A phenylalanine in the tail of the target, just ahead of its closing alanine and glycines, offers an aromatic ring for a binder to grip. The target is a MoaD/ThiS family protein from Arcanobacterium, or a domain of one, and the binder is an antibody Fv. All structures and outcomes here are computed predictions from a structural model, plausible but not measured.

Target sequence: MNIKIRYFASAAAAAGITEDTYALAENSTIATLIDAITTKHASLPNGSDLVRILGFSSFLLDGRHASSETIIPAGSVSIDVLPPFAGG

Starting design: VH: EVQLLESGGGLVQPGGSLRLSCAASGFTFSDSIMSWVRQAPGKGLEWVSAIESILDSTYYADSVKGRFTISRDNSKNTLYLQMNSLRAEDTAVYYCAKMNQLFSEDDFWGQGTLVTVSS VL: DIQMTQSPSSLSASVGDRVTITCRASQSILVALNWYQQKPGKAPKLLIYAADNLPSGVPSRFSGSGSGTDFTLTISSLQPEDFATYYCQQIFEVPLTFGQGTKVEIK

Folding the sequences together gives this model.
Amino acid sequence: MNIKIRYFASAAAAAGITEDTYALAENSTIATLIDAITTKHASLPNGSDLVRILGFSSFLLDGRHASSETIIPAGSVSIDVLPPFAGG
Amino acid sequence: EVQLLESGGGLVQPGGSLRLSCAASGFTFSDSIMSWVRQAPGKGLEWVSAIESILDSTYYADSVKGRFTISRDNSKNTLYLQMNSLRAEDTAVYYCAKMNQLFSEDDFWGQGTLVTVSS
Amino acid sequence: DIQMTQSPSSLSASVGDRVTITCRASQSILVALNWYQQKPGKAPKLLIYAADNLPSGVPSRFSGSGSGTDFTLTISSLQPEDFATYYCQQIFEVPLTFGQGTKVEIK
Repeated sequence: MNIKIRYFASAAAAAGITEDTYALAENSTIATLIDAITTKHASLPNGSDLVRILGFSSFLLDGRHASSETIIPAGSVSIDVLPPFAGG
Repeated sequence: EVQLLESGGGLVQPGGSLRLSCAASGFTFSDSIMSWVRQAPGKGLEWVSAIESILDSTYYADSVKGRFTISRDNSKNTLYLQMNSLRAEDTAVYYCAKMNQLFSEDDFWGQGTLVTVSS
Repeated sequence: DIQMTQSPSSLSASVGDRVTITCRASQSILVALNWYQQKPGKAPKLLIYAADNLPSGVPSRFSGSGSGTDFTLTISSLQPEDFATYYCQQIFEVPLTFGQGTKVEIK
């Protein structure tokens, strides 16, 4: 299943991109997605900052709150990564 | 029980300095995002400053940038606001608050400490 | 900076009335909006978080709605203890601006 991610504020700065796409197995959770992001960014600039920011971030699944245990529905979905606030 | 207790307010002349303290208990202070919010007499709330634990970054409202410094001492569970070059318009009750993450119902504020800047 | 504009600045209402307060952001803040109640001499108290979520211990007569730029706080049946000033705050980006407040007075 294909997941479109939008990064905001400090998450976008640490990711080095504002949007990305992930392919995950069916019944994956937000926690599974976070692990996938962590793996991709492990060797990228600011990857450790992104991981820390993700730990404090809120996630919107198609505009609605999603916890780390939330199962990502099949099909095309959009996930917003909102750190606590945008740094200047 | 969560407590935030501000201190250090008082009367000071324009151009003077004060240091506010906020003693915190009842939560993991080192993992928290802490902020200062002020309210001038008879006026609304104004966000002043925040310090976050993610990257140890500090943030300021434009009205206080360069004059105020937020800091924290995790060993003492204490938040500070160093206020320099004080102006009459800085007169307010200053609240210490634990910043709410977007989907958190946490609601922790101190009682406020009054700062009066008057000649 | 994101401006938060509250309306009205003040209102008078009777016990039992439905009260509606609006908050408009100068740009989209998604759902990153909190509502606070403040009584004289007290610290603000969280009423609504993330636009429409009611904290434990807040009476169910309070509700929030909206996303993007337009947000509403509703008190379905005003009670004497609801006599206070209400503020919205965006927590999307620094500076974390408040609206100017709405003072609710009981007739």

H: and L: mark the binder's heavy and light chains, each numbered sequentially, while unprefixed residues belong to the target. Each candidate is made from, and compared with, the best design so far.

What follows from changing H:phenylalanine 103 to leucine and L:leucine 30 to isoleucine? H:Phe103, in CDR-H3, lies against Ser58, Leu60 and His65, and L:Leu30, in CDR-L1, against Phe8, Leu60 and Leu82. The modelled interaction gets much weaker. No reliable pose emerges, and neither replacement can be singled out.

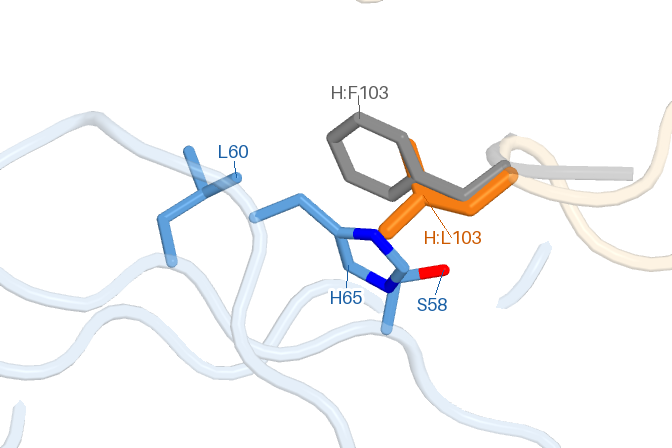
H:phenylalanine 103 to leucine, overlaid on the earlier pose near Ser58, Leu60 and His65, with the old side chain gray, the new orange and the target's residues blue. Throughout, dashed lines are the polar contacts of just the one model drawn; some don't hold up in repeat predictions, and the text doesn't count them.

How about H:tyrosine 59 to tryptophan with L:phenylalanine 92 to asparagine? H:Tyr59, in CDR-H2, touches the tail's Phe85, while L:Phe92, in CDR-L3, meets Phe8 and hydrogen-bonds to Ala86, backbone to backbone. The calculation strongly disfavors the pair. The pose is again uncertain; crowding by tryptophan or the loss of a nonpolar ring could be responsible.

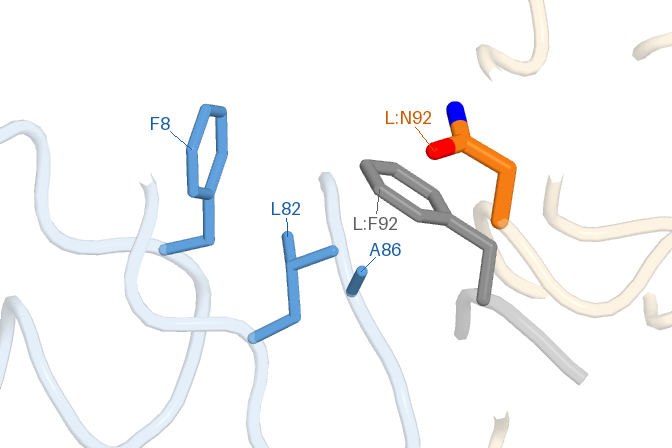
L:phenylalanine 92 to asparagine, with Phe8, Leu82 and Ala86.

Does H:isoleucine 33 to methionine make a difference? This CDR-H1 residue rests on Pro84 and Phe85. The modelled interaction is essentially unchanged, and isoleucine stays. Methionine reaches the same partners, suggesting that either nonpolar shape serves.

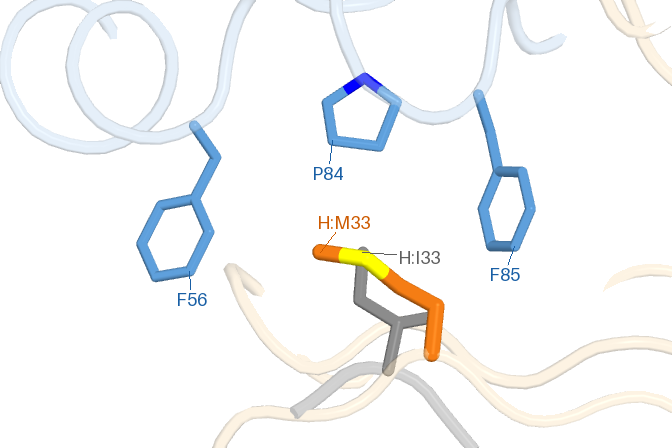
H:isoleucine 33 to methionine, with Phe56, Pro84 and Phe85.

What comes of H:leucine 55 to glycine and H:leucine 102 to glutamine? The first, in CDR-H2, contacts Asp49, and the second, in CDR-H3, contacts Ser58. This candidate is computed to be unfavorable. H:Gln102 reaches Gly55, Phe56, Ser57 and Phe59, but H:Gly55 has no lasting partner, and H:Ile54 loses Phe56, Pro84 and its backbone hydrogen bond to Arg52. Loosening CDR-H2 may cost more than glutamine gains.

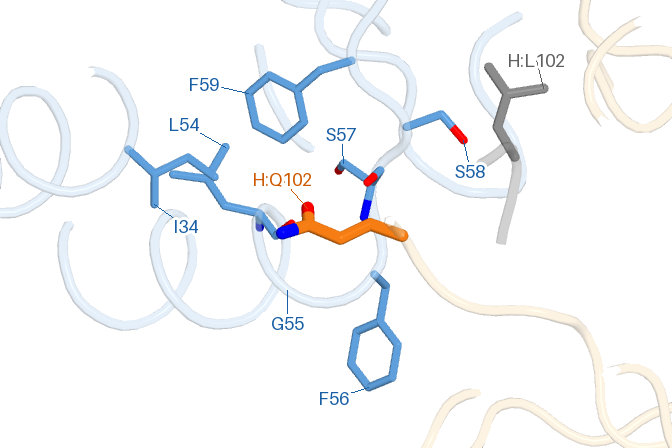
H:leucine 102 to glutamine near Gly55 through Phe59, with the old binder overlaid on the new pose.

And H:leucine 102 to isoleucine with L:glutamate 93 to lysine? H:Leu102 sits on Ser58, while L:Glu93, in CDR-L3, only grazes Ala86. The modelled interaction gets stronger, and both replacements are kept. H:Ile102 now meets Leu82 and L:Lys93 meets Gly87. Hydrogen bonds appear from H:Gln101 to the Phe56 backbone and between the backbones of L:Val94 and Gly88. Nonpolar packing may help, as may a positive charge near the target's terminal carboxylate.

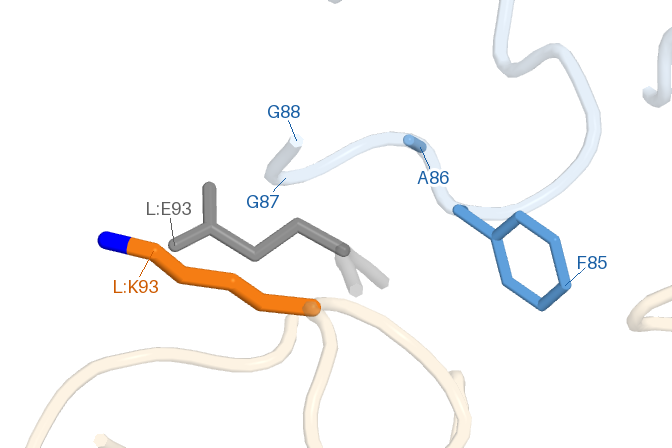
L:glutamate 93 to lysine, with Phe85, Ala86, Gly87 and Gly88.

How does H:phenylalanine 103 to leucine fare alongside L:phenylalanine 92 to valine? The heavy-chain ring covers Ser58, Leu60 and His65; L:Phe92 touches Phe8, Ala86 and Gly87, with backbone hydrogen bonds to the latter two. The combination is computed to be highly unfavorable. The model settles on no dependable pose, perhaps because smaller aliphatic groups cannot cover what the rings did.

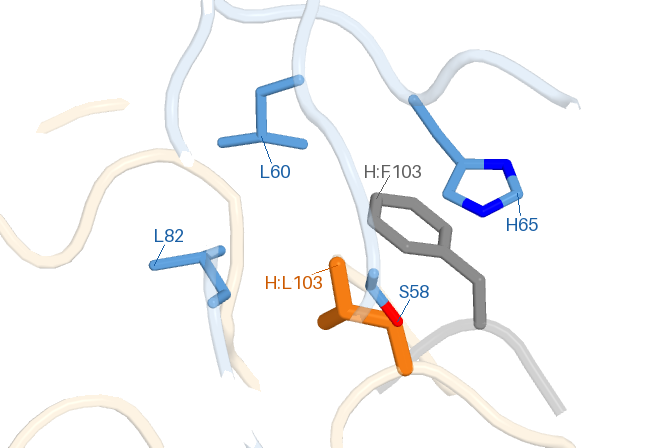
H:phenylalanine 103 to leucine, with Ser58, Leu60, His65 and Leu82.

What about H:aspartate 31 to leucine and H:isoleucine 33 to threonine, both in CDR-H1? H:Asp31 brushes Phe56, and H:Ile33 lies on Pro84 and Phe85. The calculation disfavors this by a wide margin. H:Leu31 gets no better hold on Phe56, H:Thr33 keeps only Phe85, and the L:Val94 bond to Gly88 disappears. Since methionine was tolerated at H:33, threonine may be too small or polar, though the new leucine could share the blame.

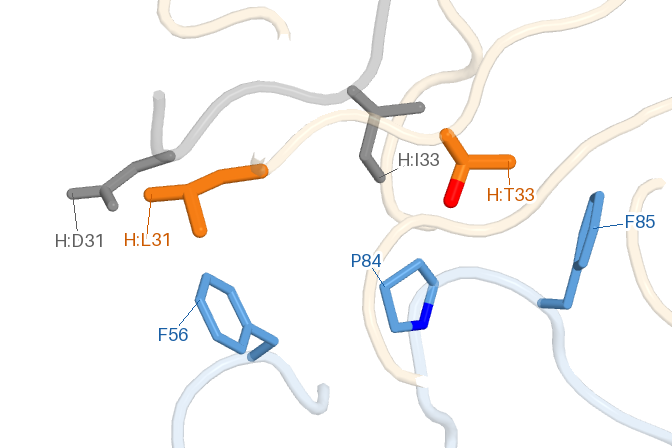
H:isoleucine 33 to threonine and H:aspartate 31 to leucine, with Phe56, Pro84 and Phe85.

What does L:phenylalanine 92 to tryptophan do alone? The phenylalanine bridges strand residue Phe8 and the tail's Ala86 and Gly87. The calculation favors this replacement, which is carried forward. L:Trp92 preserves those contacts and the backbone bonds and adds Leu82, from which H:Ile102 and L:Leu30 withdraw. L:Lys93 gains Gly88 as L:Val94 loses its bond there. The broader ring probably covers this nonpolar patch more fully.

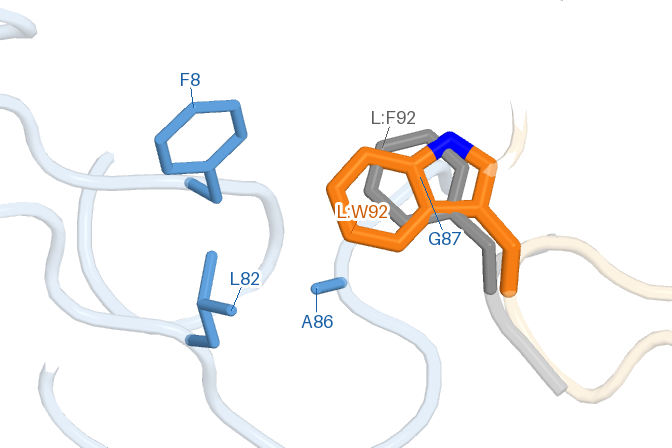
L:phenylalanine 92 to tryptophan, with Phe8, Leu82, Ala86 and Gly87.

Where do H:serine 53 to asparagine and H:asparagine 100 to aspartate lead? H:Ser53, in CDR-H2, skims Phe56, and H:Asn100, in CDR-H3, has no regular partner. The modelled interaction strengthens, so both join the best design so far. H:Asn53 rests on Phe56 and makes a backbone hydrogen bond with Arg52, while H:Asp100 merely grazes Phe56. H:Gln101 shifts its hydrogen bond to Ser58, and H:Ile102 settles on Ser58 and Leu82. Both loops may be better seated, but the credit cannot be divided.

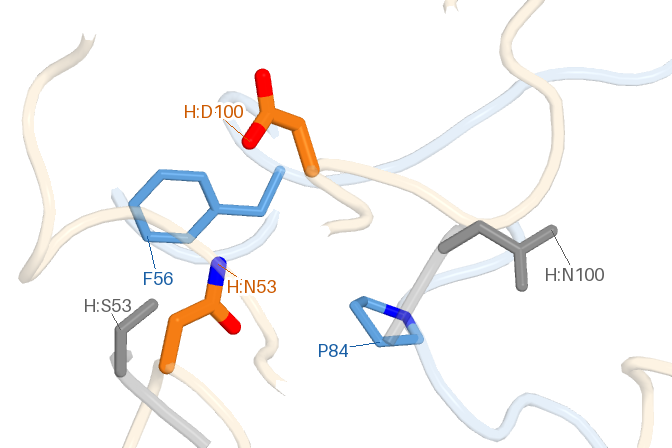
H:serine 53 to asparagine and H:asparagine 100 to aspartate, with Phe56 and Pro84.

What happens with H:glutamine 101 to leucine and H:phenylalanine 103 to serine? Both original residues hydrogen-bond to Ser58, the phenylalanine through a backbone bond, and its ring spans Ser58, Leu60, His65 and Leu82. The result is computed to be unfavorable. H:Leu101 trades its bond for contact with Pro84. H:Ser103 keeps the backbone bond and bonds further to Ser58, but leaves Leu60 and Leu82. The new polar contact seems not to repay these losses.

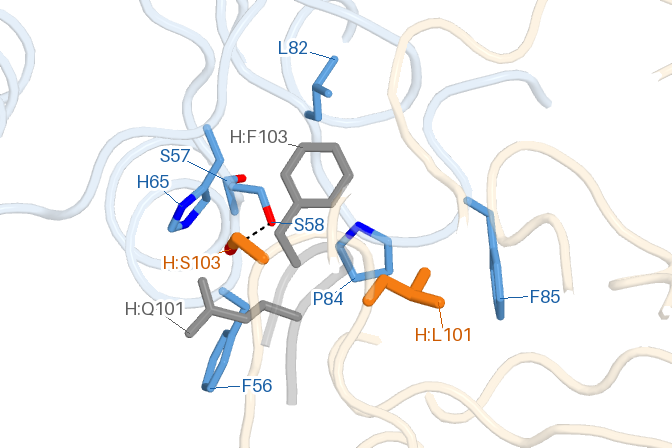
H:phenylalanine 103 to serine and H:glutamine 101 to leucine, with Ser58, His65, Leu82 and Pro84.

How do H:glutamate 52 to glutamine and H:isoleucine 102 to phenylalanine perform? H:Glu52, in CDR-H2, touches Phe85, and H:Ile102 touches Ser58 and Leu82. The modelled interaction weakens sharply. Both positions keep their partners, but H:Ile54 loses its backbone bond to Arg52. Added bulk or lost charge might shift the loops, though the contacts hardly explain so large a drop.

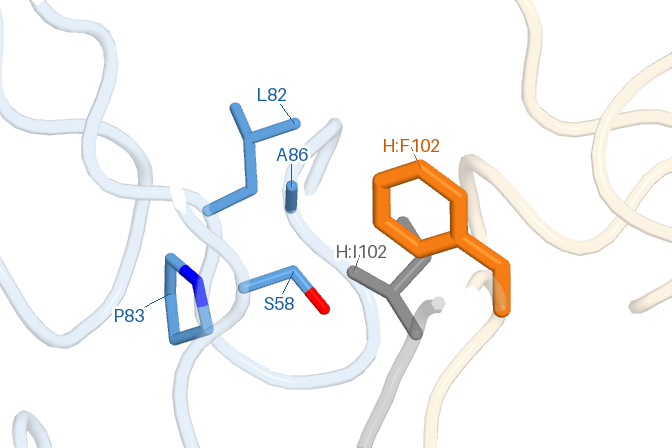
H:isoleucine 102 to phenylalanine, with Ser58, Leu82, Pro83 and Ala86.

What is the effect of H:phenylalanine 103 to isoleucine by itself? The ring lies across Ser58, Leu60, His65 and Leu82, beside a backbone bond to Ser58. The replacement is heavily disfavored by the calculation. H:Ile103 loses Leu60, Leu82 and that bond, while H:Gln101 also lets go of Ser58 and H:Ile102 of Leu82. Being nonpolar is apparently not enough: the ring's flat shape and reach seem to matter. Serine, though smaller, retained the backbone bond, which may explain that candidate's milder setback.

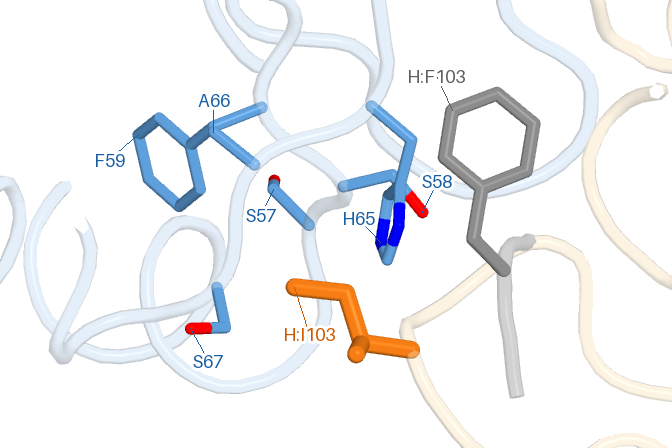
H:phenylalanine 103 to isoleucine near Ser58, Phe59 and His65, with the old binder overlaid on the new pose.

What of H:asparagine 53 to tyrosine with H:aspartate 100 to glutamate? H:Asn53 holds Arg52 and Phe56, and H:Asp100 lightly touches Phe56. This pair is computed to be very unfavorable. H:Tyr53 contacts both residues but lacks the backbone bond to Arg52, and H:Glu100 finds no stable partner. H:Phe103 also leaves Leu82, so the larger side chains may be nudging the binder out of place.

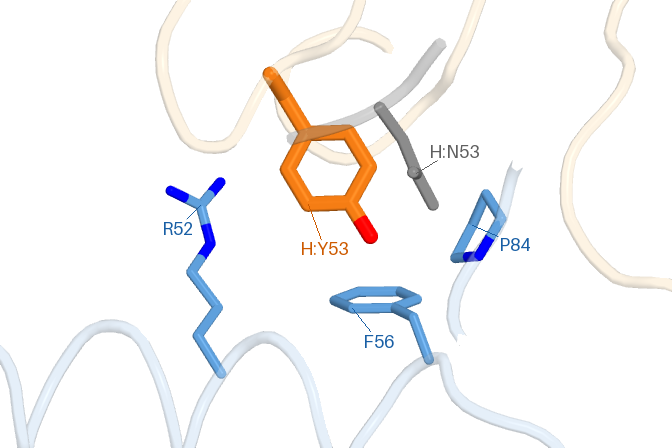
H:asparagine 53 to tyrosine, with Arg52, Phe56 and Pro84.

Do H:isoleucine 54 to valine and L:valine 94 to isoleucine matter? H:Ile54 leans on helical Ile53 and makes a backbone bond with Arg52, while L:Val94 flanks Phe85. The modelled interaction gets weaker. H:Val54 keeps the bond but exchanges Ile53 for Phe56, L:Ile94 stays on Phe85, and H:Ile102 leaves Ser58. Valine may be too short to reach Ile53, although the light-chain replacement could contribute.

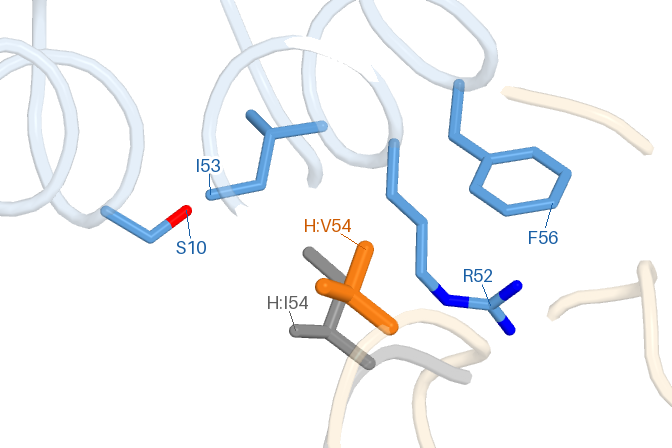
H:isoleucine 54 to valine, with Ser10, Arg52, Ile53 and Phe56.

What results from H:tyrosine 59 to isoleucine and L:tyrosine 49 to leucine? H:Tyr59 borders Phe85, and the framework residue L:Tyr49 just reaches His65. The calculation disfavors the candidate. Both new residues keep those contacts, but H:Glu52 loses Phe85. Tyrosine may shape the pocket around that ring better, though the evidence is thin.

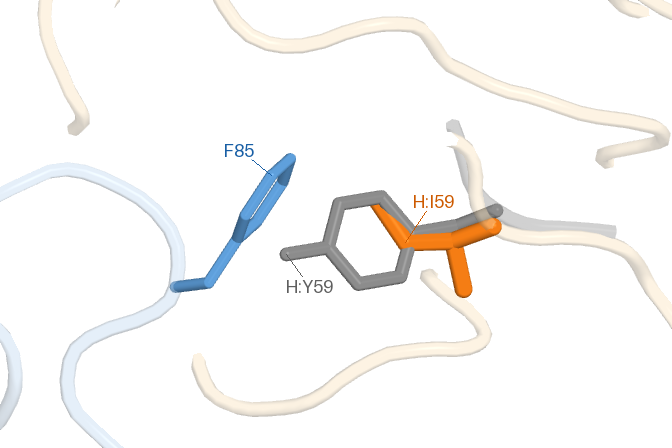
H:tyrosine 59 to isoleucine, with Phe85.

The best design overall carries H:Asn53, H:Asp100, H:Ile102, L:Trp92 and L:Lys93. Its modelled interaction is much stronger than the starting design's, and its interface is predicted with confidence.

Final design: VH: EVQLLESGGGLVQPGGSLRLSCAASGFTFSDSIMSWVRQAPGKGLEWVSAIENILDSTYYADSVKGRFTISRDNSKNTLYLQMNSLRAEDTAVYYCAKMDQIFSEDDFWGQGTLVTVSS VL: DIQMTQSPSSLSASVGDRVTITCRASQSILVALNWYQQKPGKAPKLLIYAADNLPSGVPSRFSGSGSGTDFTLTISSLQPEDFATYYCQQIWKVPLTFGQGTKVEIK

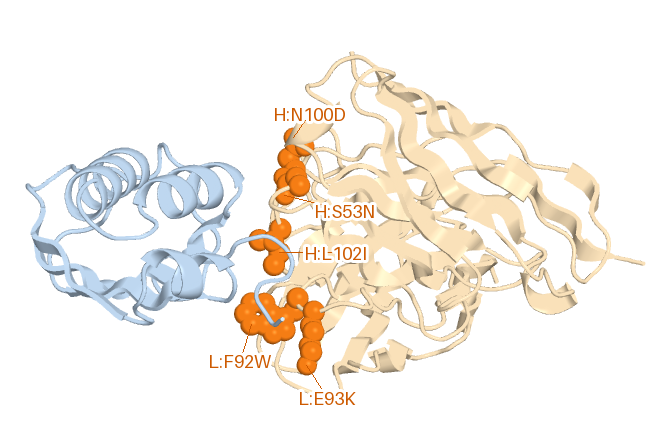
The final complex, with the target pale blue, the binder pale orange and the side chains that differ from the start as orange spheres.

Against this target, the predictions favor two aromatic anchors: phenylalanine at H:103 over Ser58, Leu60, His65 and Leu82, and tryptophan at L:92 over Phe8 and Leu82, its backbone paired with the tail. These have the clearest support, since each position was varied alone. Isoleucine or methionine suits H:33 beside Pro84, and H:Glu52, H:Tyr59, L:Val94 and L:Leu96 enclose Phe85. L:Leu30 and L:Val31 cover Leu60, and L:Asp52 forms a salt bridge with Arg64.

Paired replacements point more tentatively to compact, nonpolar isoleucine at H:102, a polar partner for Ser58 at H:101, lysine at L:93 by the terminal glycines, and H:Asn53 and H:Ile54 holding Arg52 through backbone bonds. The predictions argue against giving up either aromatic anchor and, less firmly, against bulky rings at H:53 or H:102 and smaller side chains at H:33, H:54 or H:55.